# Mutating a minibinder against a bacterial NUDIX hydrolase

The target is a bacterial nucleoside diphosphate (NUDIX) hydrolase.

Target sequence: MNEKIIIVDENDNPIGFKERNLIEQSDIYRVSALWIVNSKDQILLAQRNLNKKHDTGKWGPAVSGTVEENEDYKNNIIKETQEEIGIDLNKYNFKKIDKIKNEGKYNFFCQWYLLRADIEIDEFVIQKDEVDEIVWIDKDVFEKELELNSKKYIGSMPTHFEFLKRY

Starting binder sequence: EFLEVYERFRRTVKRILRRMRNLIRDYKEMPKELDPDKREKLSEVYGKRLRTAVYELERAEERFRERMRALREAAQ

Every structure and binding outcome described here comes from computational prediction, not measurement.

## Variant 1

Do the binder mutations Arg8 to Asn and Glu56 to Met make it better or worse?

Prediction: A worse binder. Arg8, in helix 1, loses its marginal contact with target Asp122 and Glu123, and position 56, in helix 2, stops packing against target Ile121. The binder also docks differently, and neither mutation can be blamed alone. The starting sequence remains the working design.

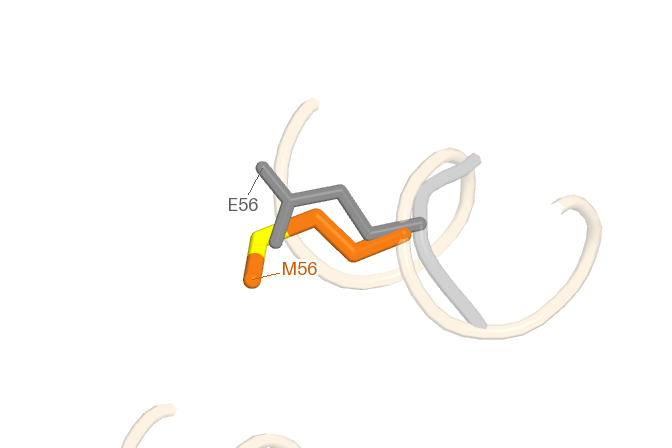
Glu56 to Met, with the old binder laid onto the new pose; old side chains are gray, new ones orange and target residues blue, though none is near enough to draw here. These views use one predicted model apiece and draw its polar contacts as dashes; a bond that most other predictions lack is treated as absent in the text.

## Variant 2

In which direction do Arg49 to Pro and Arg67 to Ala shift affinity?

Prediction: Sharply downward, with no reliable pose modelled. Binder Arg49 had rested against target Ile137 and Val141 and paired with Glu145, while binder Arg67 paired with target Asp122. Besides removing these side chains, the variant puts proline inside helix 2, which may distort it.

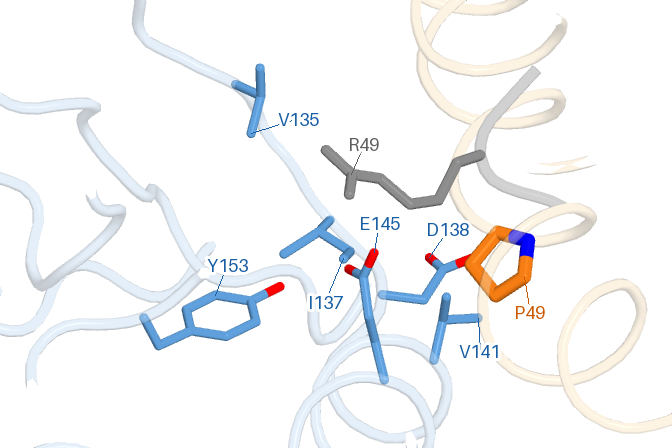
Arg49 to Pro, overlaid on the earlier pose near target Ile137, Val141 and Glu145.

## Variant 3

What are Lys41 to Leu and Arg67 to Lys likely to do to binding?

Prediction: Likely nothing, and neither is kept. In helix 2, either residue at 41 only grazes target Leu148. Lys67 keeps the positive charge but loses the salt bridge to target Asp122, suggesting that this bridge is dispensable.

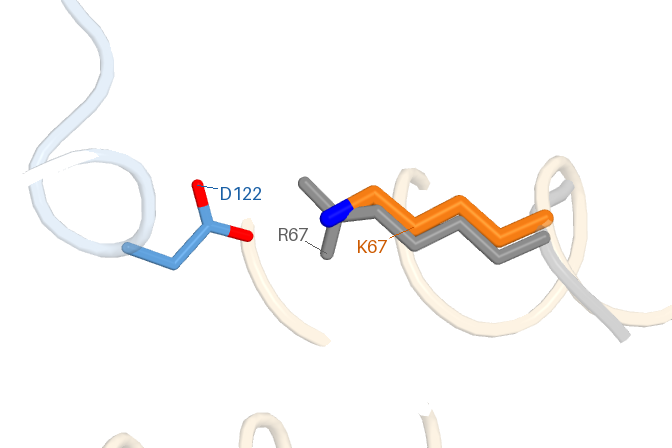
Arg67 to Lys beside target Asp122.

## Variant 4

Is the binder better or worse with Asn22 to Gly, Glu44 to Leu, Lys48 to Tyr and Arg67 to Phe?

Prediction: Far worse, with no dependable placement on the target. Binder Lys48 had bridged to target Asp140 and leaned on Val141, and binder Arg67 had bridged to target Asp122. The other two positions made little or no contact, though glycine could loosen helix 1. The four effects cannot be separated.

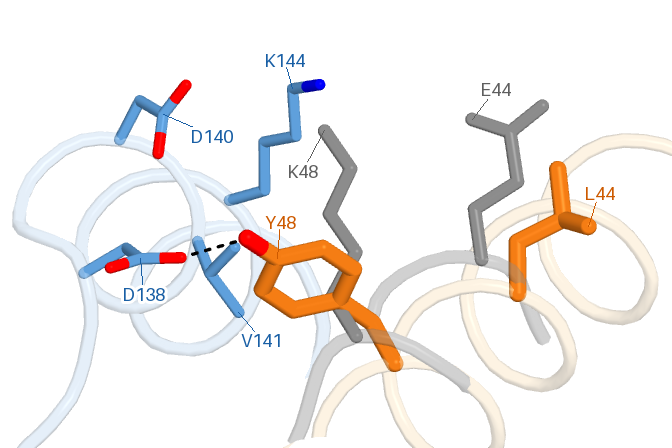
Lys48 to Tyr and Glu44 to Leu near target Asp140, Val141 and Lys144.

## Variant 5

Which way does affinity move with Tyr46 to Ser and Arg63 to Tyr?

Prediction: Steeply downward, and the modelled pose is uncertain. Binder Tyr46 only brushed the target, whereas Arg63 lay against target Glu120 and Asp122 and formed salt bridges with Asp122 and Glu123. Losing a positive charge at this acidic patch is a plausible cause, though it is not tested alone.

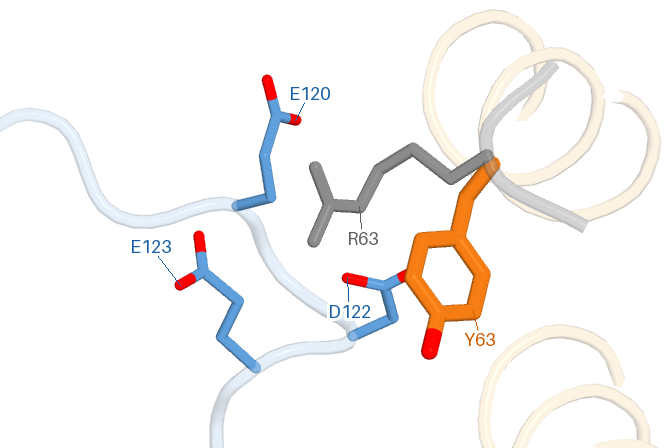
Arg63 to Tyr, overlaid on the earlier pose near target Glu120, Asp122 and Glu123.

## Variant 6

How are Arg49 to Val and Glu56 to Met likely to affect binding?

Prediction: They likely diminish it. Val49 still reaches target Ile137 but gives up Val141 and the Glu145 salt bridge, and binder Val45 also loses target Val141. Met56 packs against target Trp136 in place of Ile121. Valine may be too short here, although Met56 also appears in the poorer variant 1.

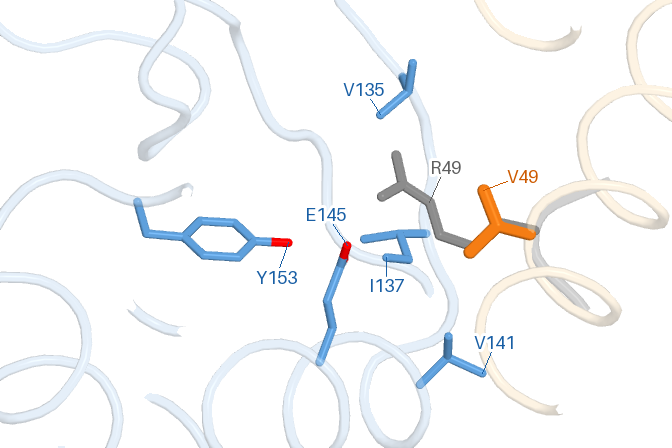
Arg49 to Val near target Ile137, Val141 and Glu145.

## Variant 7

Do Lys38 to Ile and Leu42 to Ile give a better or a worse binder?

Prediction: A worse binder. Both helix 2 positions had packed against target Leu148, and both isoleucines merely skim it. A new hydrogen bond from binder Arg19 to the backbone of target Ile134 does not compensate. Isoleucine branches close to the backbone, so shape may matter more here than hydrophobicity alone.

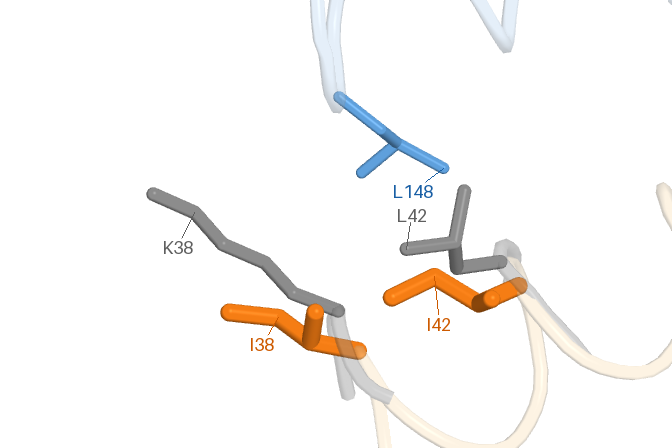
Leu42 to Ile and Lys38 to Ile around target Leu148.

## Variant 8

In which direction do Thr52 to Asn and Tyr55 to Asp move affinity?

Prediction: Neither; expected affinity is about the same, and the mutations are not kept. Position 52 stays peripheral, position 55 loses its hydrogen bond to target Lys40, and binder Val45 slips off target Val141. Gains in helix 1 may offset this: Arg15 and Arg19 engage target Glu133, and Arg19 bonds to the backbone of target Ile134.

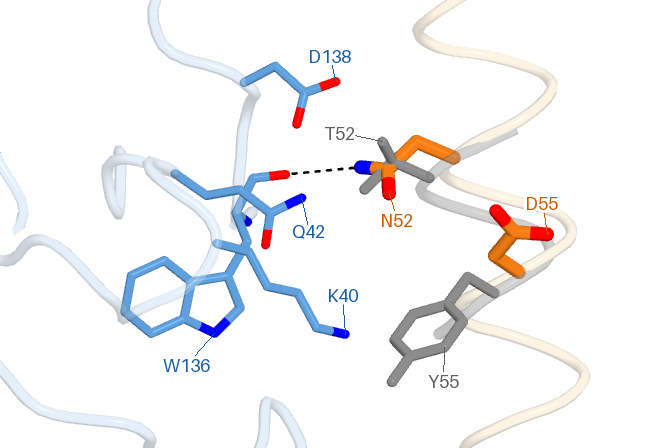
Thr52 to Asn and Tyr55 to Asp near target Lys40, Gln42, Trp136 and Asp138.

## Variant 9

What should Glu44 to Ser and Arg67 to Pro do to binding?

Prediction: Likely diminish it. Ser44 loses a faint contact with target Lys144 and Pro67 loses the bridge to target Asp122, though binder Arg15 gains a hydrogen bond. Since variant 3 tolerates losing that bridge, proline disturbing helix 2 is a more plausible explanation.

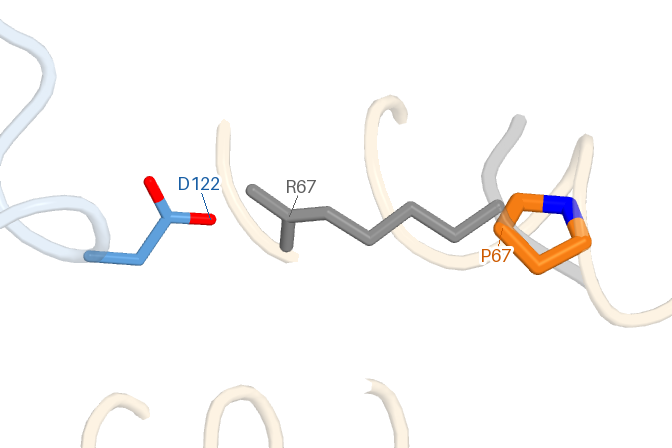
Arg67 to Pro beside target Asp122.

## Variant 10

Does the binder become better or worse with Lys41 to Leu and Arg49 to Met?

Prediction: A better binder, which becomes the working design. Met49 keeps the packing against target Ile137 and Val141 and lies along Glu145 instead of pairing with it. Leu41 only grazes target Leu148, as in the neutral variant 3, so methionine is the likelier contributor: its long, flexible, nonpolar chain seems to suit this partly hydrophobic patch.

Elsewhere, binder Arg15 gains a hydrogen bond to the backbone of target Ile121. Binder Val45 loses target Val141, and binder Glu56 nears the like charge of target Glu120.

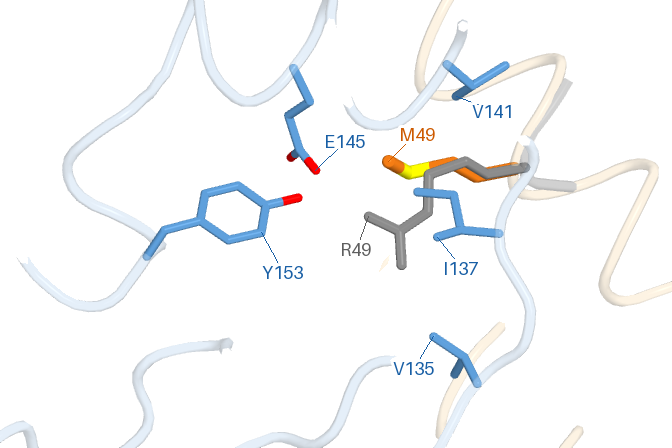
Arg49 to Met near target Ile137, Val141 and Glu145.

## Variant 11

Which way do Arg18 to Glu and Leu42 to Gln shift affinity?

Prediction: Downward; affinity is expected to drop. Gln42 still packs against target Leu148 and adds a hydrogen bond to Asn149. In helix 1, however, Glu18 loses arginine's salt bridge and backbone hydrogen bond with target Asp132, and binder Arg15 leaves target Ile121 and Ile126 for Glu133. Reversing a charge beside acidic target residues probably does the harm.

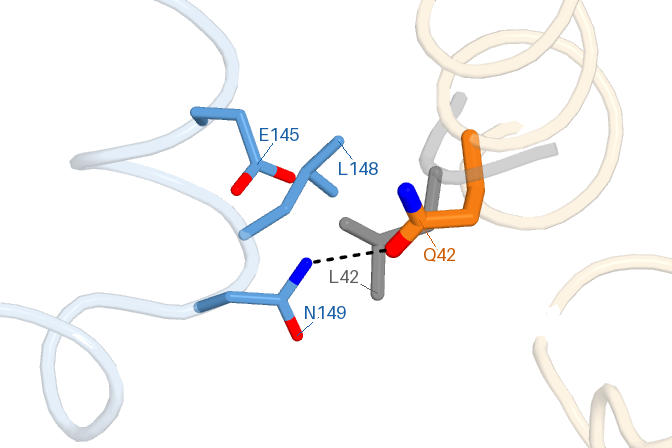
Leu42 to Gln near target Glu145, Leu148 and Asn149.

## Variant 12

Do Arg19 to His, Asp26 to Glu, Tyr46 to Asn and Glu61 to Ile make a better or a worse binder?

Prediction: A better binder, and all four enter the working design. In helix 1, His19 keeps contact with target Val135 and adds Trp59, a plausible partner for its ring. Glu26 retains the bridge to target Lys152, though it sits near acidic Glu145. Binder Asn46 and Ile61 make no lasting contact.

Binder Arg18 also gains a bridge to target Glu133, while binder Met49 loses target Val141. No single mutation can take the credit.

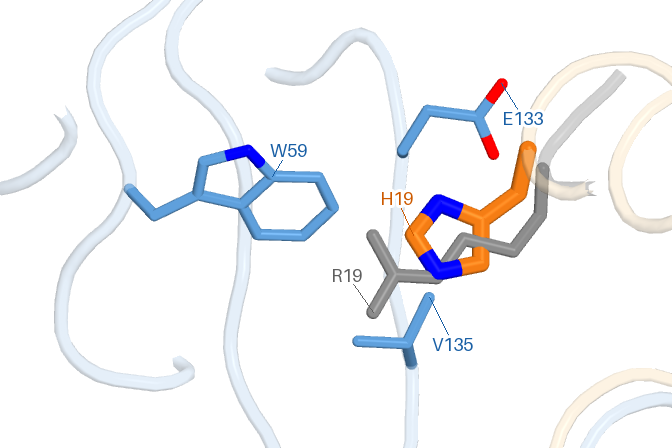
Arg19 to His near target Trp59, Glu133 and Val135.

## Variant 13

Where does affinity go with Arg15 to Val, Val45 to Leu, Arg59 to Phe and Arg63 to Tyr?

Prediction: Far downward, with no convincing complex modelled. Binder Arg15 had held target Ile121 and Ile126, and binder Val45 had touched target Lys144 and Glu145. The other two arginines had paired with target Glu120 and Asp122. Removing three positive charges near this acidic surface could explain the loss.

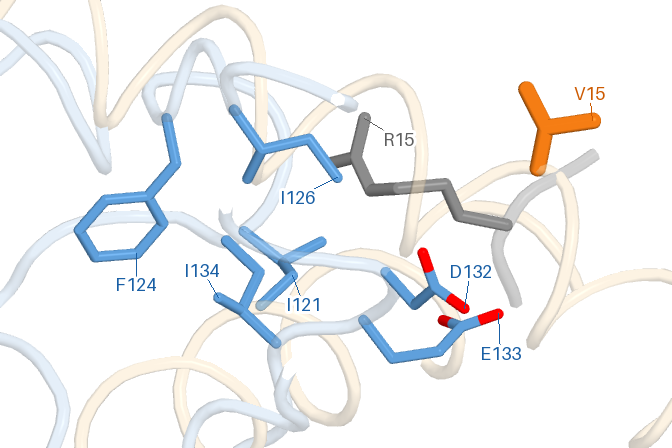
Arg15 to Val, overlaid on the earlier pose near target Ile121, Ile126 and Glu133.

## Variant 14

What are Arg8 to Lys, His19 to Tyr, Glu26 to Trp and Met49 to Asn likely to do to binding?

Prediction: Likely diminish it greatly, leaving no trustworthy pose. All four positions had target partners: 8 had Asp122, 19 had Trp59 and Val135, 26 had Lys152, and 49 had Ile137 and Glu145. Larger rings may crowd the interface, and short, polar asparagine may replace methionine poorly, but the causes remain entangled.

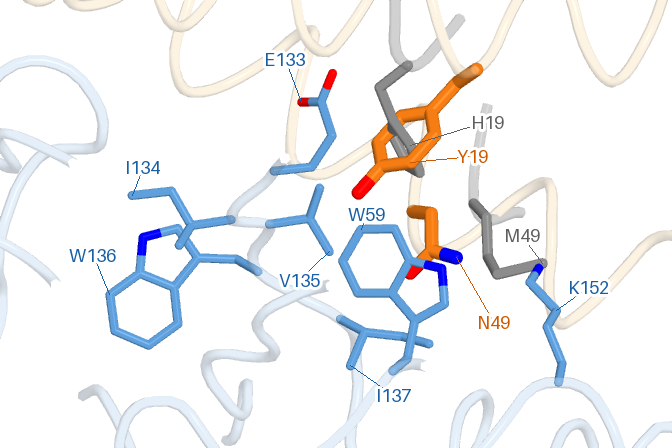
His19 to Tyr and Met49 to Asn, overlaid on the earlier pose near target Trp59, Val135 and Ile137.

## Variant 15

Is the binder better or worse after Thr12 to Val and Leu34 to Tyr?

Prediction: Far worse, and its placement is unresolved. Thr12, in helix 1, had rested against target Asp122, while Leu34, in the binder's loop, had no stable contact. Valine removes a hydroxyl beside an acidic residue, which may be unfavorable.

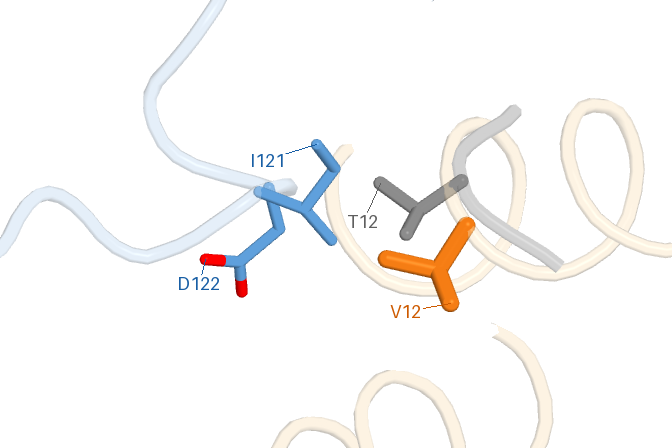
Thr12 to Val near target Ile121 and Asp122.

## Variant 16

In which direction do Met30 to Leu and Ala60 to Val shift affinity?

Prediction: Sharply downward, with no reliable docking computed. Neither Met30 in the binder's loop nor Ala60 in helix 2 had consistently touched the target, so the contacts do not explain this result.

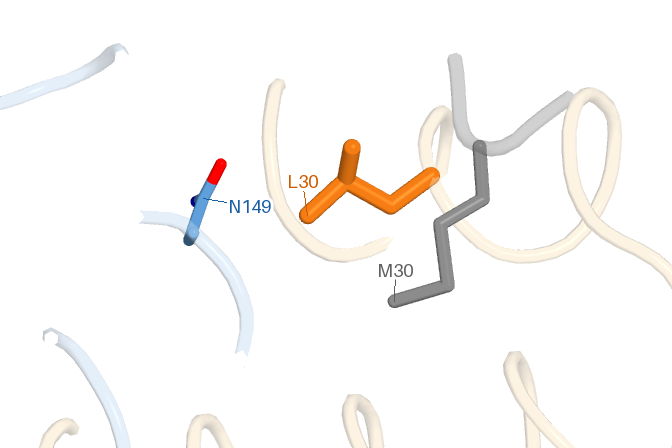
Met30 to Leu, overlaid on the earlier pose near target Asn149.

## Variant 17

What are Leu34 to Tyr and Ala60 to Val likely to do to binding?

Prediction: Likely nothing, so the working design stands. Tyr34 hydrogen-bonds to target Lys151, Val60 brushes target Ile121 and Asp122, and binder Arg15 gains contact with target Glu133. Tolerance of this pair points to Thr12 to Val and Met30 to Leu as the damaging mutations in variants 15 and 16, although neither is tested alone.

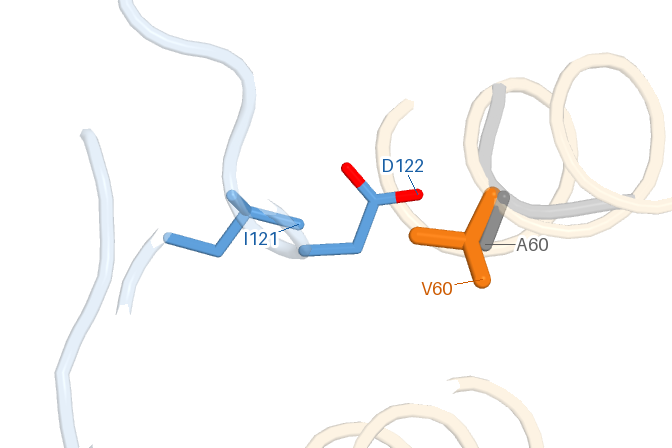
Ala60 to Val near target Ile121 and Asp122.

## Variant 18

Do Glu26 to Asp, Leu41 to Glu, Lys48 to Ile and Arg67 to Ala leave the binder better or worse?

Prediction: Worse, so none is kept. Asp26 and Ala67 lose the bridges to target Lys152 and Asp122, and Glu41 loosens the packing that Leu41 now makes with target Leu148. Ile48 keeps target Val141, and binder Val45 regains it. Several small losses may add up, since Asp26 does reach target Lys152 in earlier designs.

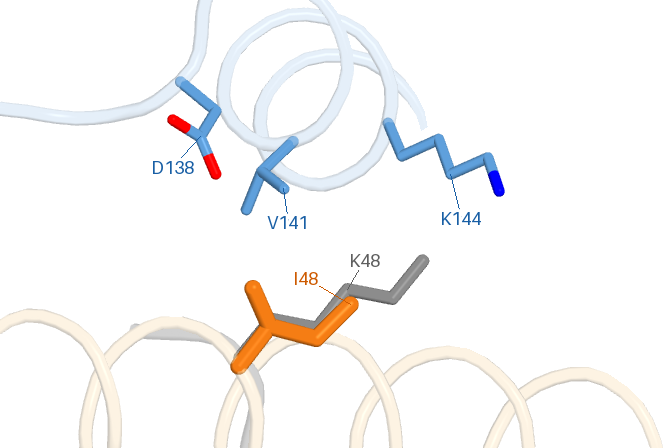
Lys48 to Ile near target Asp138, Val141 and Lys144.

## The final design

The best design overall is variant 12, predicted to be far better than the start. It carries Arg19 to His, Asp26 to Glu, Lys41 to Leu, Tyr46 to Asn, Arg49 to Met and Glu61 to Ile.

Final sequence: EFLEVYERFRRTVKRILRHMRNLIREYKEMPKELDPDKRELLSEVNGKMLRTAVYELERAIERFRERMRALREAAQ

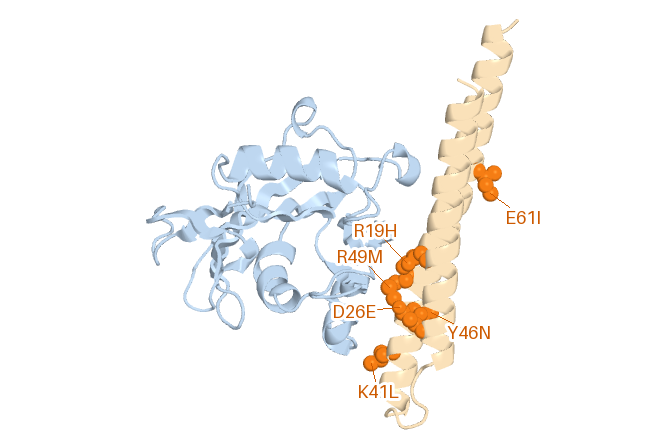
The final complex, with the target pale blue, the binder pale orange and side chains that differ from the start as orange spheres.

## What this target wants from a binder

The predictions favor arginines facing the target's acidic residues: binder positions 8, 59 and 63 at target Glu120 and Asp122, and position 18 at target Asp132 or Glu133. Binder Arg15 adds a hydrogen bond to the backbone of target Ile121, and binder Thr12 sits against target Asp122. The salt bridge from binder Arg67 appears less important.

For packing, they favor methionine at 49 against target Ile137, histidine at 19 against target Trp59 and Val135, and binder Lys38, Leu41 and Leu42 around target Leu148. An acidic residue at 26 complements target Lys152.

They disfavor proline in helix 2, isoleucine at 38 and 42, short side chains at 49, charge reversal at 18, tyrosine at 63, and probably valine at 12 and leucine at 30. Because every variant combines mutations, each preference remains an inference.